# Shaping a minibinder for a DUF2247 family protein

The target is a DUF2247 family protein from the Bacillus subtilis group, possibly a single domain of it: MNILRVEENSFYAIEKRKWRYVILLEVKSKYSDHGIELLSKLAEVYADMNYPEDMAGFIHYHPFNNGCNSHLHSYEKNINRLCNLFQDFLVRKKQNIQNGLPL

The starting binder has 81 residues: SEEISEEEAEYLVKMLKRLLEFLGEKGVIAFFASYGKNPKQKEIIEKMVEEIVDDIKNKNYDKAKEKIKEAFKVFEEIRKN

Predicted complex (target, then binder):
Amino acid sequence: MNILRVEENSFYAIEKRKWRYVILLEVKSKYSDHGIELLSKLAEVYADMNYPEDMAGFIHYHPFNNGCNSHLHSYEKNINRLCNLFQDFLVRKKQNIQNGLPL
Amino acid sequence: SEEISEEEAEYLVKMLKRLLEFLGEKGVIAFFASYGKNPKQKEIIEKMVEEIVDDIKNKNYDKAKEKIKEAFKVFEEIRKN
Repeated sequence: MNILRVEENSFYAIEKRKWRYVILLEVKSKYSDHGIELLSKLAEVYADMNYPEDMAGFIHYHPFNNGCNSHLHSYEKNINRLCNLFQDFLVRKKQNIQNGLPL
Repeated sequence: SEEISEEEAEYLVKMLKRLLEFLGEKGVIAFFASYGKNPKQKEIIEKMVEEIVDDIKNKNYDKAKEKIKEAFKVFEEIRKN
């Protein structure tokens, strides 16, 4: 059975993805230098949009225990990795628009 | 081609609140006005969106939902032609 990722080509589904893209561009613009706060805001958008599968890869971060950032390298590397995944996600969506592909 | 449901309209109101948060009123109006292919269509869209934004700002969500349904008909018609 080929019930694939391209399940929603209705006008409504296309608009939802367009509106999401615009929202995410603004989140990037406002929070690009704020690692944890960026990820927190992305989690809010993810929930608001009913947990879209194509965002799941950069939403699941685990905050540093004890509220202190003393475990810097692996924690910061994971935050950076997730933020990079978000950047890559936006690049792919921009390329899809430029190539006439679905967002 | 079919009218959006009440559940879909409620969801779009939530998304529009998020758009309004990040773009501001002027940004939201400009974003949707870009759907218009000529000045008349842009003006129609601007007026529709202004009313929806006003309803959202005043927490008149039932009114906003009804107007979003009408706006979606207009957006879809413009895309079709």

The site is mostly helical. Target residues F11, Y12, W19, V22, I23 and M49 offer aromatic and hydrophobic surface, bordered by charged residues such as E26, K41, E44 and D48. The binder meets it with helices 1, 2 and 4, and each round mutates the running best. All structures and binding changes here are computed by a model, and none is measured.

## 1. What does R18I do in helix 1?

It gives a far poorer predicted binder, and the starting design remains the running best. Binder R18 lies against target I23 and forms salt bridges with target E44 and D48. Isoleucine cannot pair with those acids, which may explain the loss, though the variant has no reliable pose to inspect.

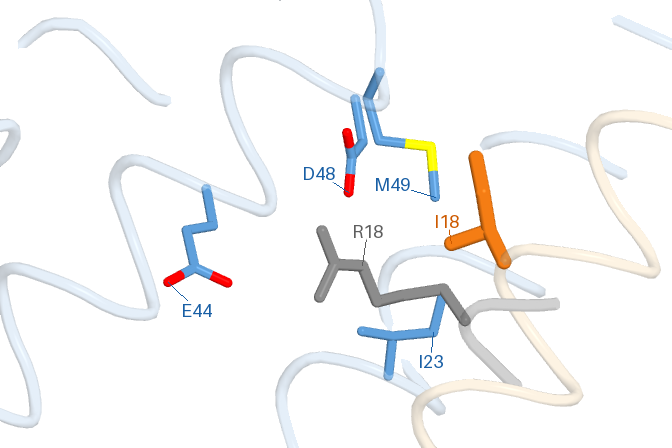
R18I near target I23, E44, D48 and M49, with the old side chain gray, the new one orange and target residues blue. Here and below, any dashes link polar atoms that lie close in one sampled model; the text goes by what most predictions agree on, which may be fewer bonds.

## 2. How do R18K and F72A fare together?

The modelled interaction gets much weaker, so both are dropped. Lysine keeps the charge at binder position 18 but has a shorter reach. Alanine removes a helix 4 ring that touches target F11, Y12, E15 and W19. No dependable pose emerges, and either mutation could be responsible.

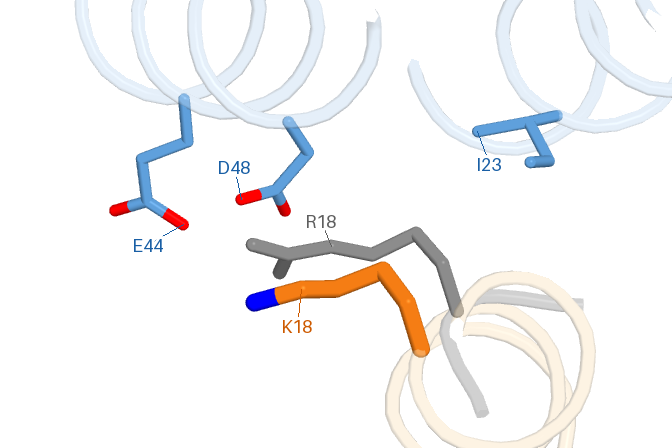
R18K beside target I23, E44 and D48.

## 3. What happens with F72K alone?

This is a far poorer predicted binder and is discarded. The model cannot place it with any certainty. Binder F72 sits among three target aromatics, F11, Y12 and W19, probably a costly place to put a charge.

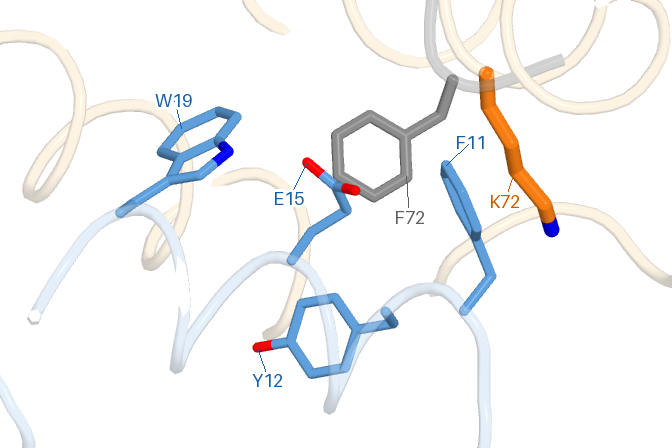
F72K, laid onto the earlier design's pose, with target F11, Y12, E15 and W19.

## 4. How does helix 1 respond to F22R?

The modelled interaction gets weaker, and F22 stays. The binder's phenylalanine covers target I23, E26, V27, K30 and K41. Arginine forms salt bridges with target E26 and E44, but of the original group it touches only I23 and E26, and the backbone hydrogen bond to K30 goes. The new ion pairs apparently fail to repay the lost packing.

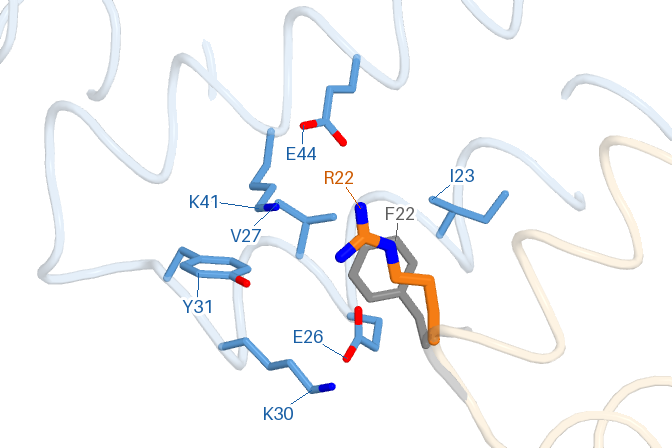
F22R with target I23, E26, V27, K30, K41 and E44.

## 5. What comes of E8Q, early in helix 1?

It makes a better predicted binder and becomes the running best. Both side chains rest against target Y12, so the contacts do not explain the gain. A neutral amide may be easier to shield from water beside that ring than an acid of similar size.

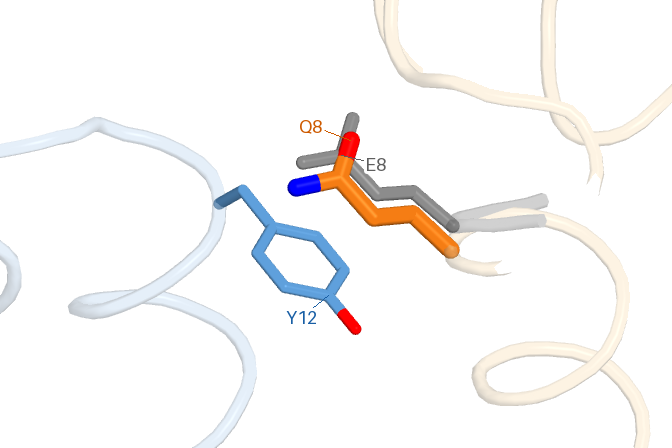
E8Q next to target Y12.

## 6. And Q8W at the same position?

The modelled interaction gets far weaker, so Q8 is kept. Glutamine fits against target Y12, whereas the tryptophan variant finds no trustworthy pose. Its bulky double ring may be hard to accommodate in this arrangement.

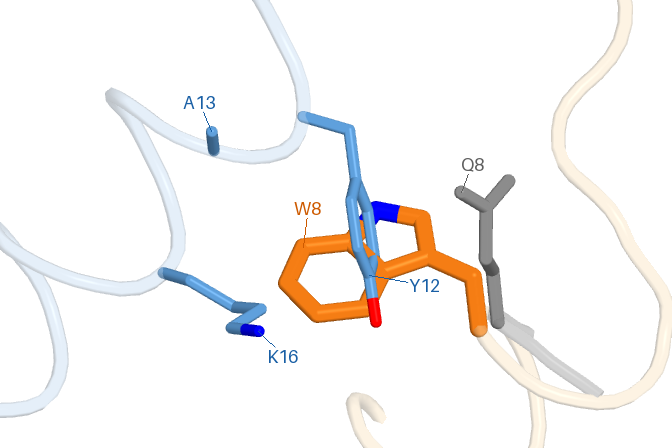
Q8W, laid onto the earlier design's pose, near target Y12, A13 and K16.

## 7. What follows from pairing Q8F with F22E?

Predicted binding is about the same, and neither mutation is adopted. The binder, however, docks differently. Its residue 8 moves from target Y12 to W19. Its residue 22 leaves the patch around target I23 and V27 to touch L25 and make a backbone hydrogen bond to K94. The tie therefore says little about either side chain in the original pose.

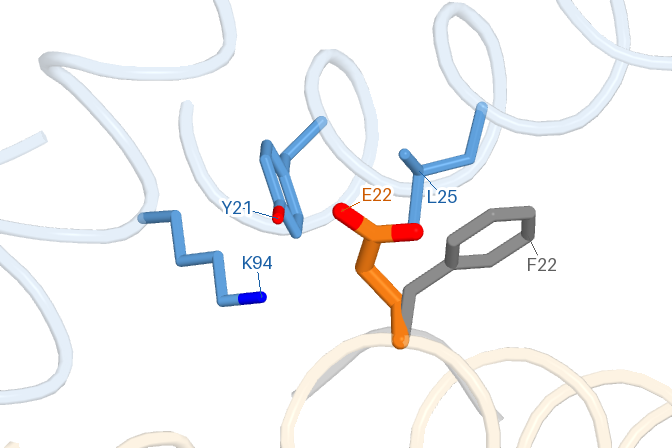
F22E with target Y21, L25 and K94, the old binder laid onto the new pose.

## 8. Where does Q8M lead?

It leads to a much poorer predicted binder, which is set aside. Methionine makes no lasting contact with the target. Binder L12 also loses target Y12, and binder M15 loses target R20, although binder E2 gains a backbone hydrogen bond to Y12. Methionine is uncharged too, so neutrality alone cannot account for glutamine's advantage.

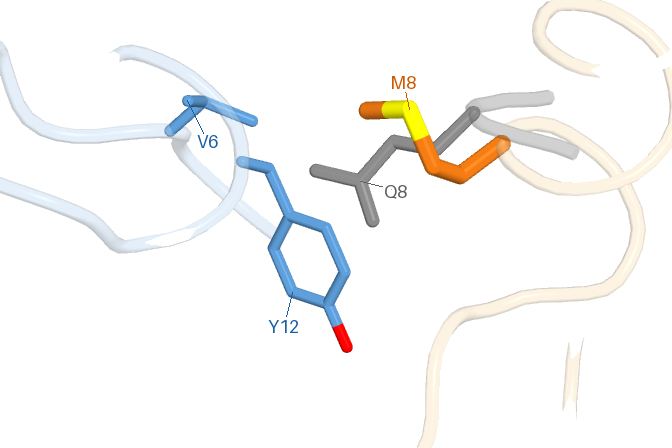
Q8M near target V6 and Y12.

## 9. What is the effect of Y35I with F72Y?

The modelled interaction gets weaker, the pose changes, and the pair is dropped. In helix 2, binder Y35 hydrogen-bonds to target E15 and W19, while isoleucine lacks the hydroxyl and only touches target K18. Binder Y72 leaves the aromatic cluster for target A13 and a hydrogen bond to the backbone of S10. The two effects cannot be separated.

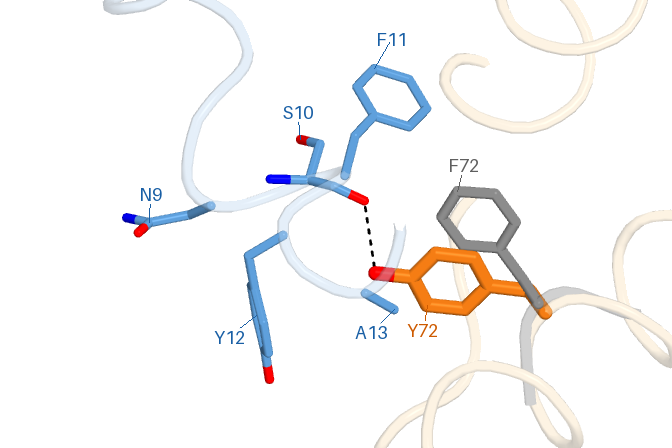
F72Y with target N9, S10, F11, Y12 and A13, the old binder laid onto the new pose.

## 10. How does F22L compare?

It is a better predicted binder and takes over as the running best. Leucine keeps the ring's contacts with target I23, E26, V27 and K30 but gives up Y31 and K41. Binder M15 now reaches target I23 as well. A smaller hydrophobic side chain may let helix 1 settle more comfortably here.

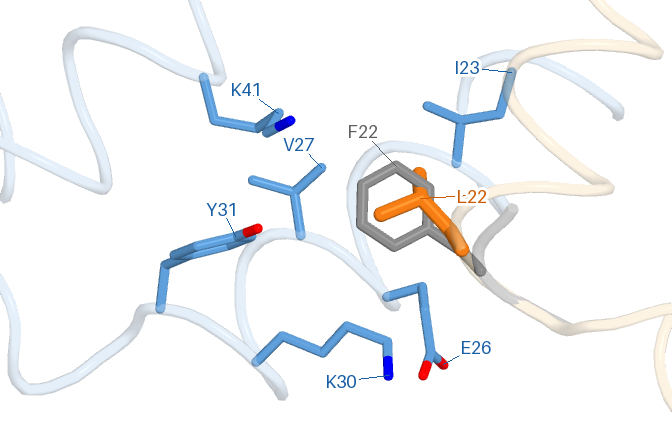
F22L among target I23, E26, V27, K30, Y31 and K41.

## 11. What do Y11T and L23K do to helix 1?

The modelled interaction gets stronger, and both join the running best. Binder Y11 only leans on target N50, in a loop, whereas threonine hydrogen-bonds to it. Binder L23 touches target V22 and E26, while lysine lets go of V22 and adds a salt bridge to E26. Binder L19 and F31 lose contact with target W19. Both new polar pairings are plausible sources of the gain, but neither is tested alone.

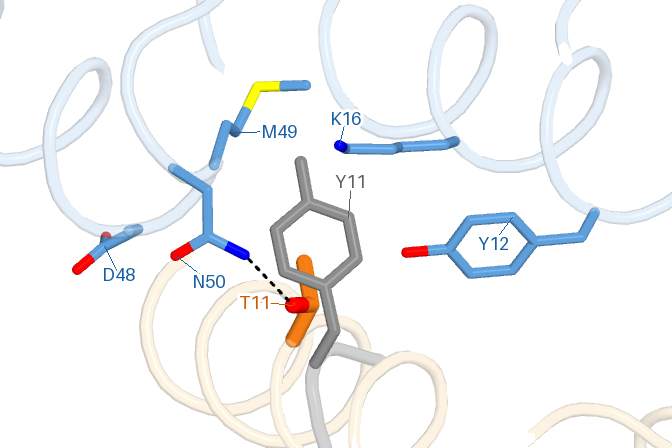
Y11T near target Y12, K16, D48, M49 and N50.

## 12. What does F72Q change in helix 4?

The modelled interaction is roughly unchanged, so F72 stays. Glutamine retains only target F11 from the ring's partners, and binder Y35 and I68 lose their links to target W19. New contacts may compensate: binder I4 reaches target F11, binder T11 reaches Y12, and binder L19 returns to W19. In this design, the ring appears replaceable.

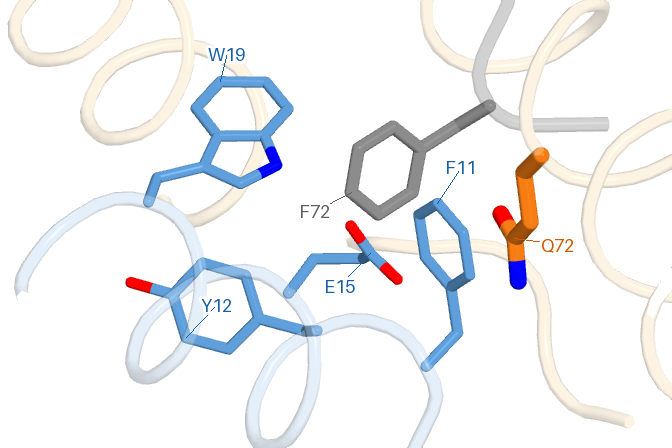
F72Q with target F11, Y12, E15 and W19.

## 13. And R79V, farther along that helix?

Predicted binding holds about level, and the mutation is not kept. Both side chains touch target F11. Valine removes a positive charge near target K18, but that potential repulsion seems to matter little.

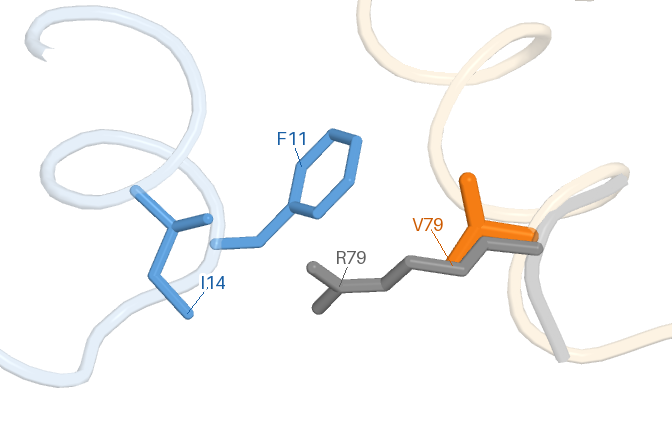
R79V beside target F11 and I14.

## 14. How do Q8A and F72E turn out?

They make a poorer predicted binder, and the running best stands. Alanine has no consistent hold on target Y12. Glutamate keeps only target F11, while binder I68 loses target W19 and binder R79 loses F11. An acid may also be unwelcome near target E15, but the loss cannot be assigned to one mutation.

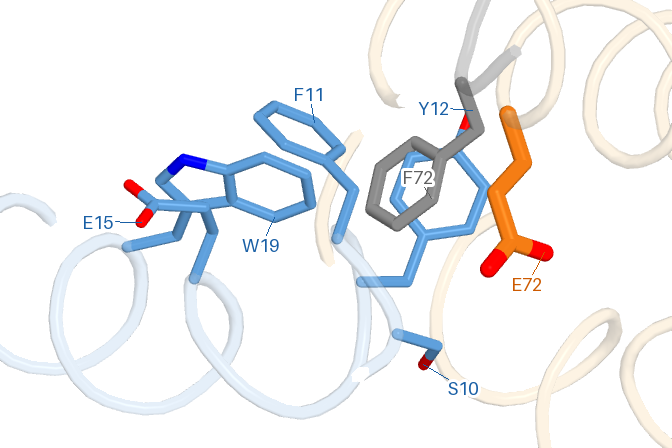
F72E with target S10, F11, Y12, E15 and W19.

## 15. What difference does Q8N make?

It is about as good a predicted binder, and Q8 remains. The shorter amide still touches target Y12 and adds a hydrogen bond to it. Meanwhile binder I4 loses Y12, and binder T11 trades its bond to target N50 for contact with M49. These changes may roughly cancel.

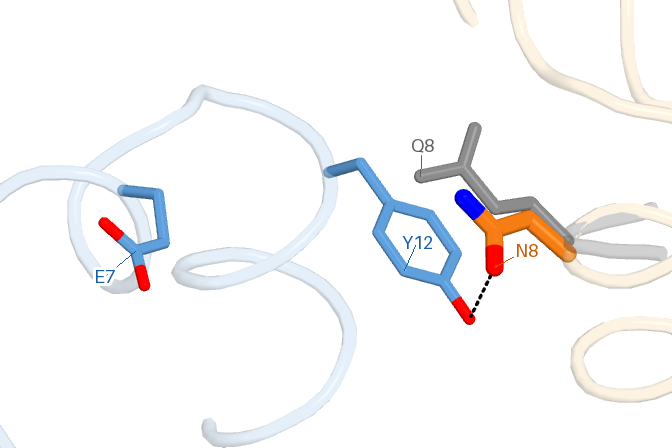
Q8N near target E7 and Y12.

## 16. What does Q8Y bring?

The modelled interaction gets weaker, so tyrosine is dropped. It touches target Y12 and K16 and hydrogen-bonds to the backbone of Y12. Yet despite some gains elsewhere, binder T11 loses its bond to target N50, binder L12 loses Y12, and binder L22 loses K30. The larger ring may gain its contacts by shifting the rest of helix 1.

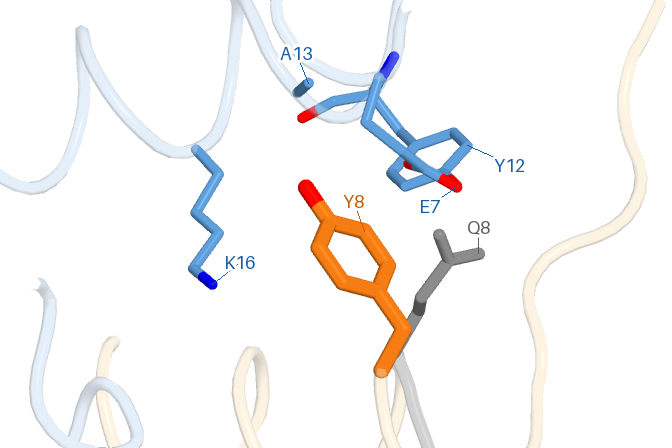
Q8Y with target E7, Y12, A13 and K16.

## 17. What results from R79K?

The modelled interaction is much the same, leaving the running best in place. Lysine touches target F11 as arginine does, without the close approach to target K18. The distant hydrogen bond from binder T11 to target N50 disappears at no evident net cost.

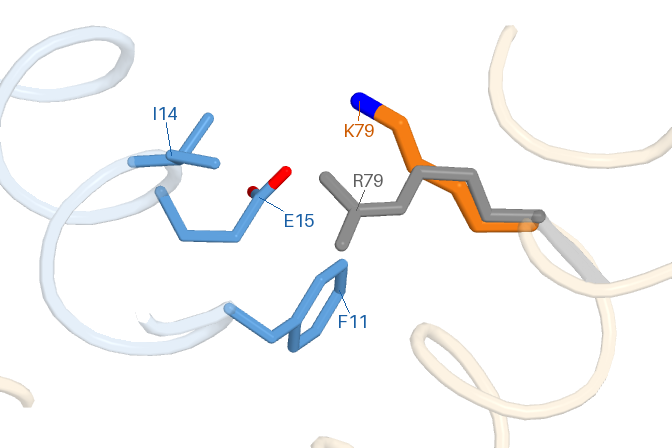
R79K near target F11, I14 and E15.

## What this target wants

The overall best design comes from round 11 and carries E8Q, Y11T, F22L and L23K: SEEISEEQAETLVKMLKRLLELKGEKGVIAFFASYGKNPKQKEIIEKMVEEIVDDIKNKNYDKAKEKIKEAFKVFEEIRKN

It is a far better predicted binder than the starting design, and its interface is modelled with confidence.

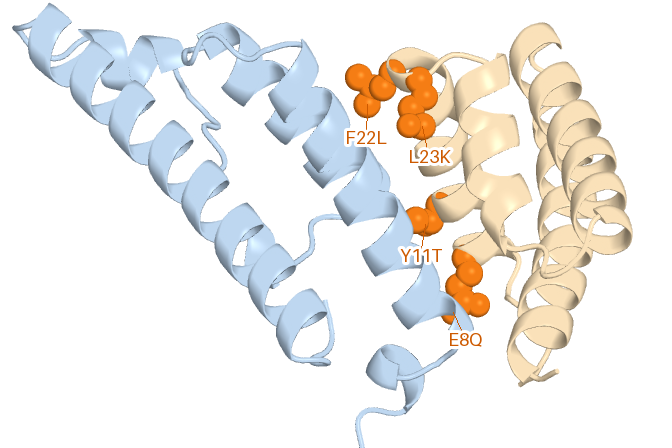
The whole final complex, with the target pale blue, the binder pale orange and the side chains that differ from the start as orange spheres.

The predictions favor a hydrophobic center with well-matched polar edges. Binder L12, M15, L19, F31 and F32 cover the surface around target W19, V22 and I23, and binder Y35 hydrogen-bonds to target E15 and W19. None of these is mutated alone, so their importance is inferred from the structure.

Along binder helix 1, the predictions favor a neutral amide at position 8 beside target Y12, and arginine at 18 facing target E44 and D48. They prefer leucine at 22, over target I23 and V27. Threonine at 11 and lysine at 23, which meet target N50 and E26, are favored as a pair. In helix 4, phenylalanine and glutamine do about equally well at 72, as do arginine, lysine and valine at 79.

The predictions argue against glutamate, methionine, tryptophan or tyrosine at binder position 8, isoleucine at 18, arginine at 22 and lysine at 72. They also suggest that a new salt bridge or hydrogen bond is worth little if it costs as much elsewhere in the interface.